# Mutations at the interface of a minibinder with a Verrucomicrobiota protein

The target was a Verrucomicrobiota protein annotated as "Pathogenicity locus", and the sequence used may represent a single domain of it. The binding site spanned helices and loops from both ends of this sequence.

Target sequence: MAVLKREKKTDYAALSSSFMRIPQMKVDVARCLLDIGLTQVYQLEGRAPDSLLAEIKARKDNVREDVIAYLRMAVYFAENQPPDVRKLYPTEWM

Starting minibinder, 66 residues: MSLRELKRIIDRGFEDLVYYYEQGMLSDEEAEEWIEELNRLNSEYYGRLYRRMQRRRARRRHGRNQ

Here is the predicted structure of the unmutated complex.
Amino acid sequence: MAVLKREKKTDYAALSSSFMRIPQMKVDVARCLLDIGLTQVYQLEGRAPDSLLAEIKARKDNVREDVIAYLRMAVYFAENQPPDVRKLYPTEWM
Amino acid sequence: MSLRELKRIIDRGFEDLVYYYEQGMLSDEEAEEWIEELNRLNSEYYGRLYRRMQRRRARRRHGRNQ
Repeated sequence: MAVLKREKKTDYAALSSSFMRIPQMKVDVARCLLDIGLTQVYQLEGRAPDSLLAEIKARKDNVREDVIAYLRMAVYFAENQPPDVRKLYPTEWM
Repeated sequence: MSLRELKRIIDRGFEDLVYYYEQGMLSDEEAEEWIEELNRLNSEYYGRLYRRMQRRRARRRHGRNQ
């Protein structure tokens, strides 16, 4: 997430990804999903959020503690259409 | 405004955001503000969609079609 000690770089791929269409999604989490080889929201169906987190941590250092909440929310979104809007907040998934 | 129209506005907004950001026409702060506004609209869209589904479920349970 917002580690401001690095030189900023545009992340067009993450910003343009379909993951950004998930309400409350963050660009750095979308980047994490891209980094483990996912490109589309439907690919989250049937995935365990803890498994996704493990894959992310295998590739990335300094994964912030709340990423798991975003992963739980994103998997819920992919599996439940139309989603209950009250569940589309990361704080609901801590 | 219709749900279809709201969805189109959201989709266009993300497309424009990506385009202008890629062209260097938006600062990081401006892009974050756009993302926040698009998130607000997106939440409204899904809220309306969910309420529509809930009303449809309620009508079927009561045996009435309004």

All structures and binding outcomes described here were predicted computationally, and none was measured.

Helix 1 of the starting binder lay along the target's N-terminal region, including Tyr12, Leu15, Met20 and Arg21. Helix 2 ran past target Pro23 and Gln24 to a C-terminal loop containing Pro82, Pro83 and Asp84. Each variant was made from the best design so far, termed the incumbent, and compared with it.

## The proline loop and the surroundings of target Arg21

Predicted binding strength for the D11S+Y50W variant was lower than for the incumbent. In helix 1, binder Asp11 had formed a salt bridge with target Arg21, which serine reduced to a hydrogen bond. In helix 2, tryptophan covered target Pro83 and Asp84 as Tyr50 had. Binder Lys7 no longer lay near the like-charged Arg21, but the lost ion pair or the larger ring may have outweighed that relief.

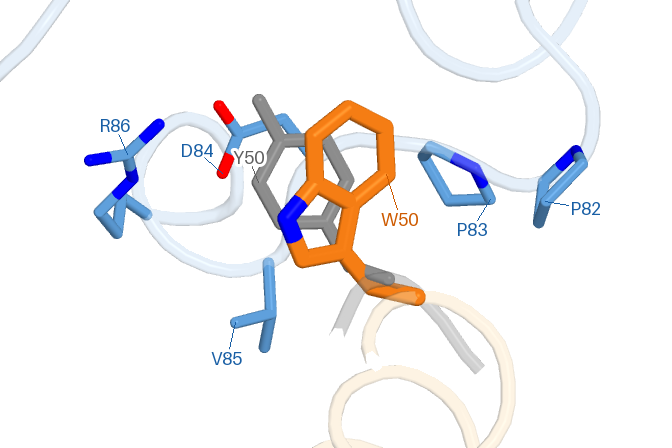
Y50W is shown beside target Pro83 and Asp84, with the old side chain in gray, the new one in orange and target residues in blue. Here and below, any dashes link polar atoms that lie close in one sampled model; the description keeps to bonds found in a majority of the models.

Introducing E22P+Y46F gave a steep decline in predicted binding. Binder Glu22 had rested against target Tyr12, and binder Tyr46 had sat among target Pro23, Phe77, Pro83 and Leu88. The variant could not be placed reliably, so its new contacts were unknown. Proline lacks the backbone NH used in helical hydrogen bonding, and phenylalanine lacks the tyrosine hydroxyl; either could have mattered.

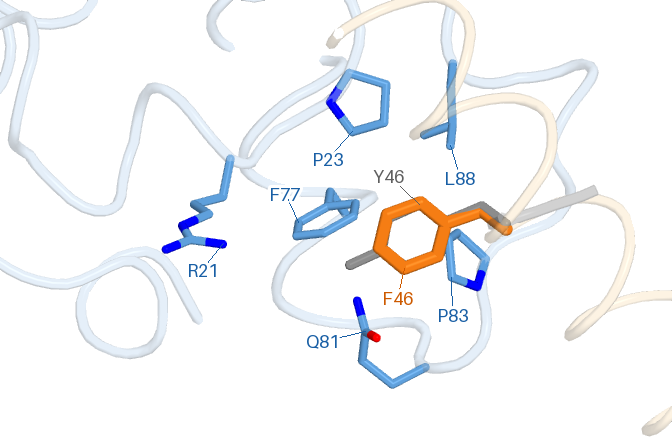
Y46F is shown among target Pro23, Phe77, Pro83 and Leu88.

With D11G+S43N, the complex was expected to form much less readily. Glycine at binder position 11 only grazed target Arg21, while position 43 in helix 2 exchanged a hydrogen bond to target Gln24 for one to Tyr89. Binder Lys7 again ceased to approach Arg21. This result and that for Ser11 were both consistent with a useful salt bridge, although neither variant isolated it.

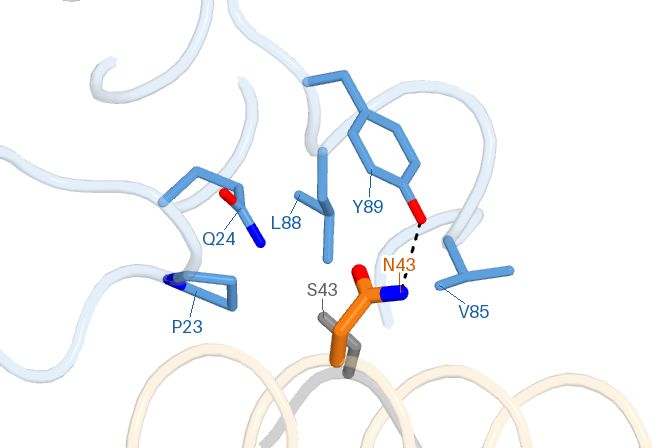
S43N is shown with target Gln24, Val85 and Tyr89.

For L17F+Y50R, the prediction was much weaker binding. Binder Leu17 in helix 1 had touched target Leu15, and binder Tyr50 had lain over the proline loop. No dependable complex emerged. Phenylalanine may have crowded Leu15, or arginine may have been a poor substitute for an aromatic face against proline, even with the acidic target Asp84 nearby.

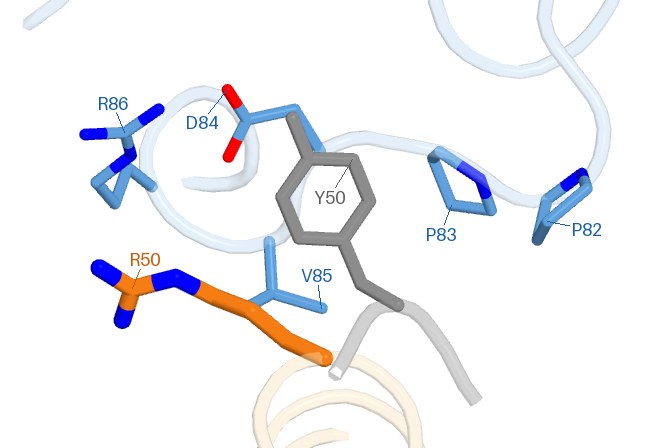
Y50R is shown beside the target segment from Pro82 to Arg86.

The I35A+Y50H variant had a modelled binding strength far below the incumbent's, and its position on the target was uncertain. Binder Ile35 had reached from helix 2 to target Leu15, a hydrophobic contact that alanine was probably too short to maintain. Histidine also offered target Pro83 a smaller, more polar ring than tyrosine.

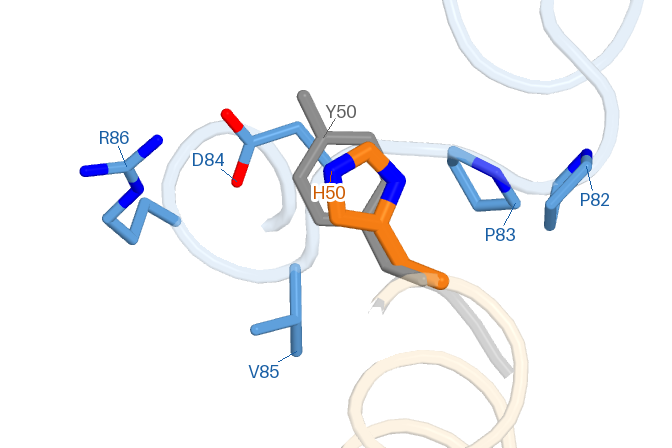
Y50H is shown with target Pro82, Pro83 and Asp84.

## The nonpolar faces of the two helices

Introducing F14I+V18F brought a large fall in computed binding. In helix 1, binder Phe14 had leaned on target Met20 and Arg21, and binder Val18 on target Leu15 and Ser16. The mutations effectively moved an aromatic ring one turn along the helix. This might have left a gap at one site and a clash at the other, but there was no reliable complex to inspect.

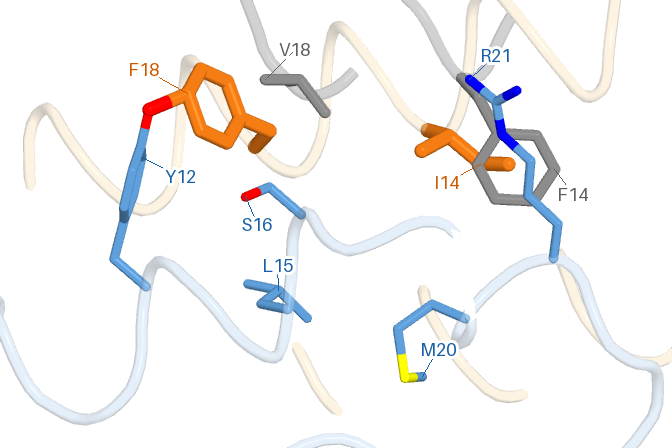
F14I and V18F are shown with target Leu15, Ser16, Met20 and Arg21.

When the binder carried Y50R+M53K, its complex was predicted to form far less readily, and no trustworthy arrangement was obtained. Binder Tyr50 and Met53 had together covered target Pro82 through Asp84. Proline rings present mostly nonpolar surface, which plausibly suited the original residues better than flexible, positively charged ones.

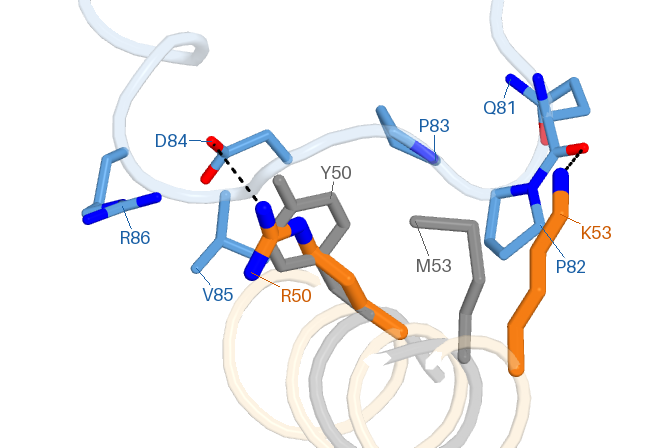
Y50R and M53K are shown along the target segment from Gln81 to Arg86.

L49Y+Y50F was predicted to bind worse. Tyrosine retained the contact that binder Leu49 had made with target Pro82, and Phe50 reached Pro82 in addition to Pro83 and Asp84. These contacts did not explain the decline, and wider coverage of the loop was evidently no guarantee of a better prediction.

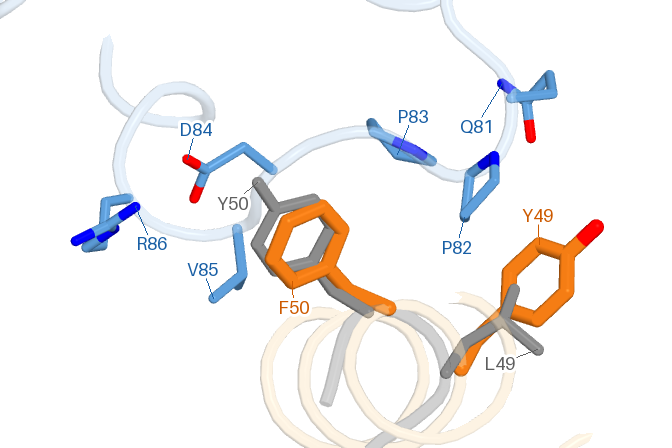
L49Y and Y50F are shown beside target Pro82, Pro83 and Asp84.

Computed binding strength for F14D+L49M was much lower than for the incumbent, with no well-defined placement. Aspartate removed the ring that had met target Met20 and Arg21, and methionine replaced the leucine beside target Pro82. Loss of the ring was the more drastic chemical change and the likelier cause. A nearby arginine does not necessarily call for an acid, since its long side chain also offers a packing surface.

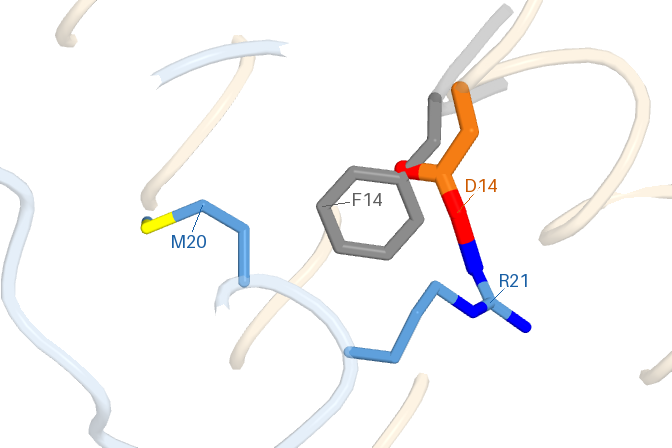
F14D is shown with target Met20 and Arg21.

## The surfaces around target Val85 and Tyr12

Introducing S43A+G47K in helix 2 lowered predicted binding. Alanine lost the hydrogen bond from binder Ser43 to target Gln24 and only brushed target Val85. Lysine settled against Val85, which binder Gly47 had scarcely reached. The added contact may not have repaid the lost bond or the cost of a charge beside a nonpolar residue.

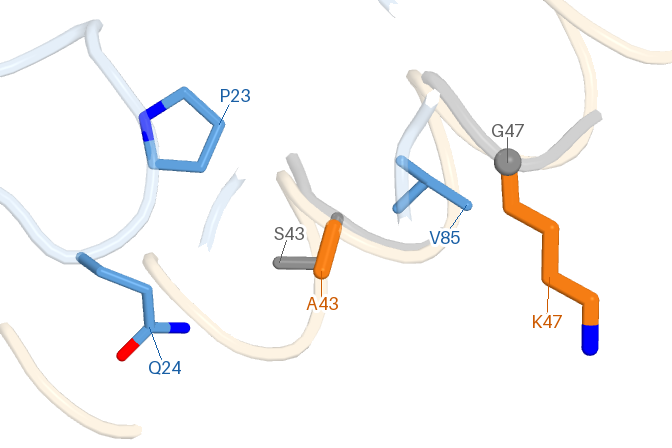
S43A and G47K are shown with target Pro23, Gln24 and Val85.

After E22T+L49F, the modelled complex formed much less readily. Binder position 22 still met target Tyr12, position 49 still met target Pro82, and binder Asn39 gained packing against target Gln24. The contacts therefore left the large loss unexplained, although β-branched threonine is generally less suited to a helix than glutamate.

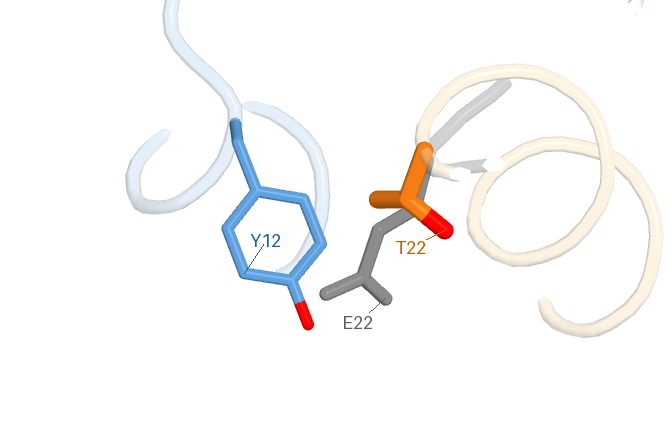
E22T is shown beside target Tyr12.

For Y21W+E22A, the prediction was essentially no difference in binding. Binder Tyr21 in helix 1 had contacted target Thr10 and Leu15. Tryptophan kept both, reached target Lys9 and hydrogen-bonded to the Thr10 backbone, while Ala22 stayed against target Tyr12. The extra contacts brought no net gain, and the starting design remained the incumbent.

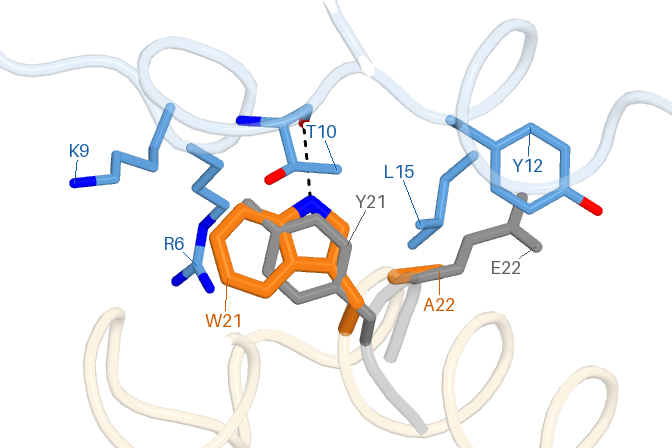
Y21W and E22A are shown with target Lys9, Thr10, Tyr12 and Leu15.

Predicted binding strength for G47A+M53L fell below the incumbent's. Alanine made fuller contact with target Val85 than glycine had, and leucine replaced methionine against target Pro82, so no lost contact accounted for the result. Both variants that added a side chain at binder position 47 fared worse, which hinted at limited room, but each carried another mutation.

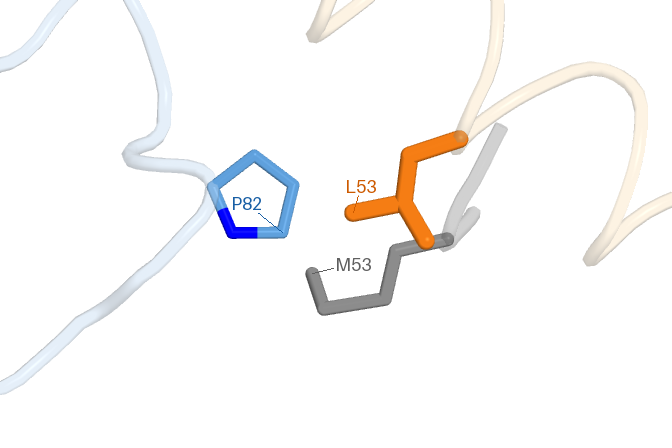
M53L is shown beside target Pro82.

## The patch from target Leu15 to Gln24

Introducing E22P+I35K produced a severe drop in expected binding and left the binder without a credible placement. Proline again replaced the helical glutamate beside target Tyr12, and lysine put a charge where binder Ile35 had met target Leu15. Both replacements of Ile35 thus accompanied large losses, consistent with a need for hydrophobic bulk, though proline alone might have sufficed here.

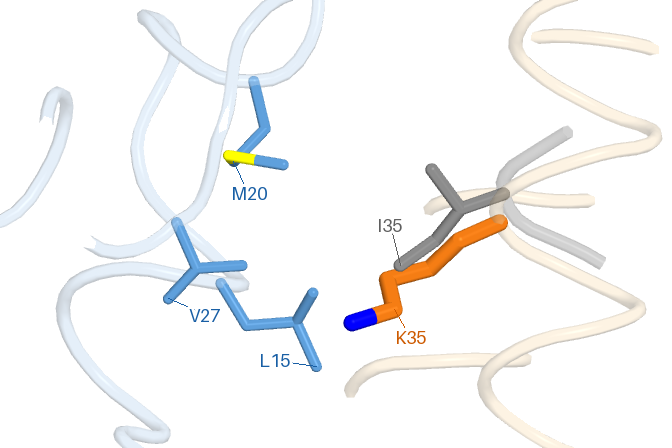
I35K is shown with target Leu15, Met20 and Val27.

With N39R+M53F in helix 2, the complex was computed to form far less readily. Binder Asn39 had hydrogen-bonded to the backbone of target Gln24, whereas arginine bonded to that of Met25. Phe53 kept the contact with target Pro82, but binder Leu17 lost its contact with target Leu15. A change on the other helix suggested that the larger side chains had altered how the binder sat.

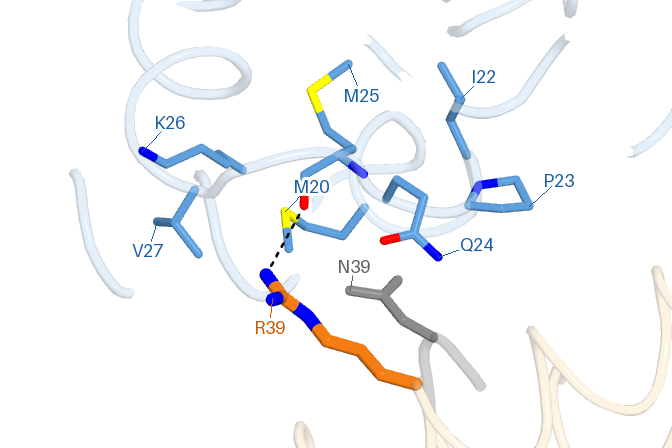
N39R is shown along the target segment around Gln24 and Met25.

Y21V+E22G was predicted to bind better and became the incumbent. Valine preserved the contacts of binder Tyr21 with target Thr10 and Leu15, while glycine gave up most of the contact with target Tyr12. Binder Asn39 gained packing against target Gln24, but this had also occurred with E22T+L49F and was unlikely to be a sufficient explanation. Less bulk in this part of helix 1 may have allowed a better fit, although the contributions of the two mutations could not be separated.

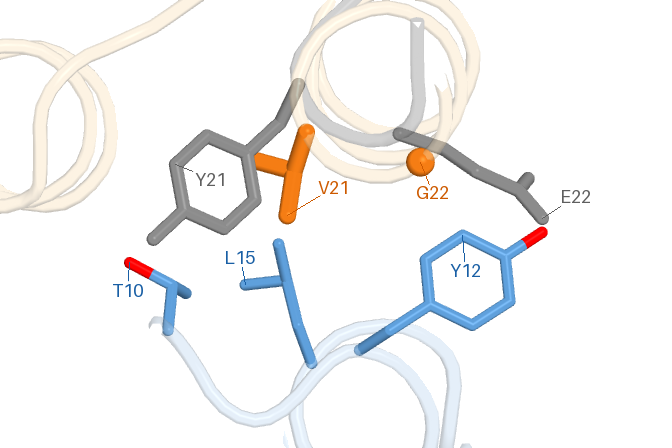
Y21V and E22G are shown with target Thr10, Tyr12 and Leu15.

When F14W+N42A was added to that design, predicted binding strength was higher than for the incumbent, and both mutations were retained. Tryptophan presented a larger ring to target Met20 and Arg21. Binder Asn42 had hydrogen-bonded to the Arg21 backbone, whereas alanine nestled against target Pro23. Elsewhere, binder Tyr46 gained contact with target Val85, binder Lys7 no longer lay near Arg21, and binder Ser43 lost its bond to target Gln24. Improved nonpolar packing and reduced repulsion plausibly outweighed the lost hydrogen bonds, but neither mutation was tested alone.

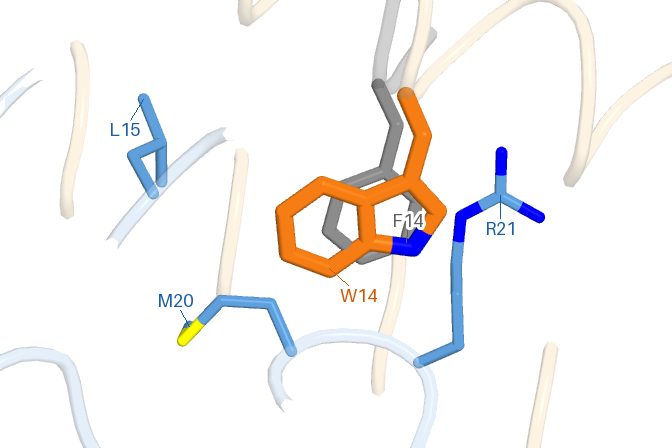
F14W is shown with target Leu15, Met20 and Arg21.

## The interface as a whole

The best design carried F14W+Y21V+E22G+N42A and was predicted to bind far better than the starting design, with a confidently modelled interface.

Final sequence: MSLRELKRIIDRGWEDLVYYVGQGMLSDEEAEEWIEELNRLASEYYGRLYRRMQRRRARRRHGRNQ

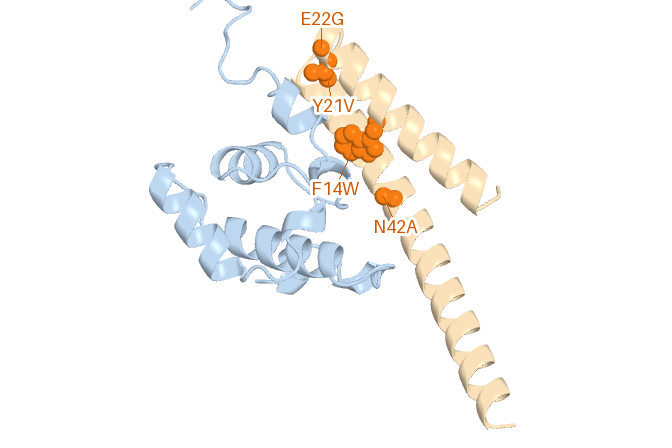
The final complex is shown with the target in pale blue, the binder in pale orange and the side chains that differ from the start as orange spheres.

Several unchanged binder residues had acquired contacts in this complex. Val18 reached target Tyr12, Asp28 hydrogen-bonded to target Lys9 and Thr10, Glu32 formed a salt bridge with target Lys26, and Ser43 bonded to target Tyr89.

Because all mutations came in pairs, preferences at single positions remained inferences. In helix 1, the predictions favored an aromatic residue at binder position 14 against target Met20 and Arg21, with aspartate at 11 to pair with the arginine. Around target Leu15 they favored aliphatic side chains at binder positions 17, 18, 21 and 35, with glycine at 22. In helix 2 they favored Asn39 bonding to the target backbone, alanine at 42 against target Pro23, Tyr46 in its nonpolar pocket, and Leu49, Tyr50 and Met53 over the proline loop.

The predictions disfavored variants with charges at binder positions 14, 35, 50 or 53, proline or threonine at 22, phenylalanine at 17 or 18, arginine at 39, aromatic rings at 49, replacements of Ser43, or a side chain at 47. Overall, they favored nonpolar side chains sized to each patch and supported by polar contacts, and did not reliably reward additional contacts alone.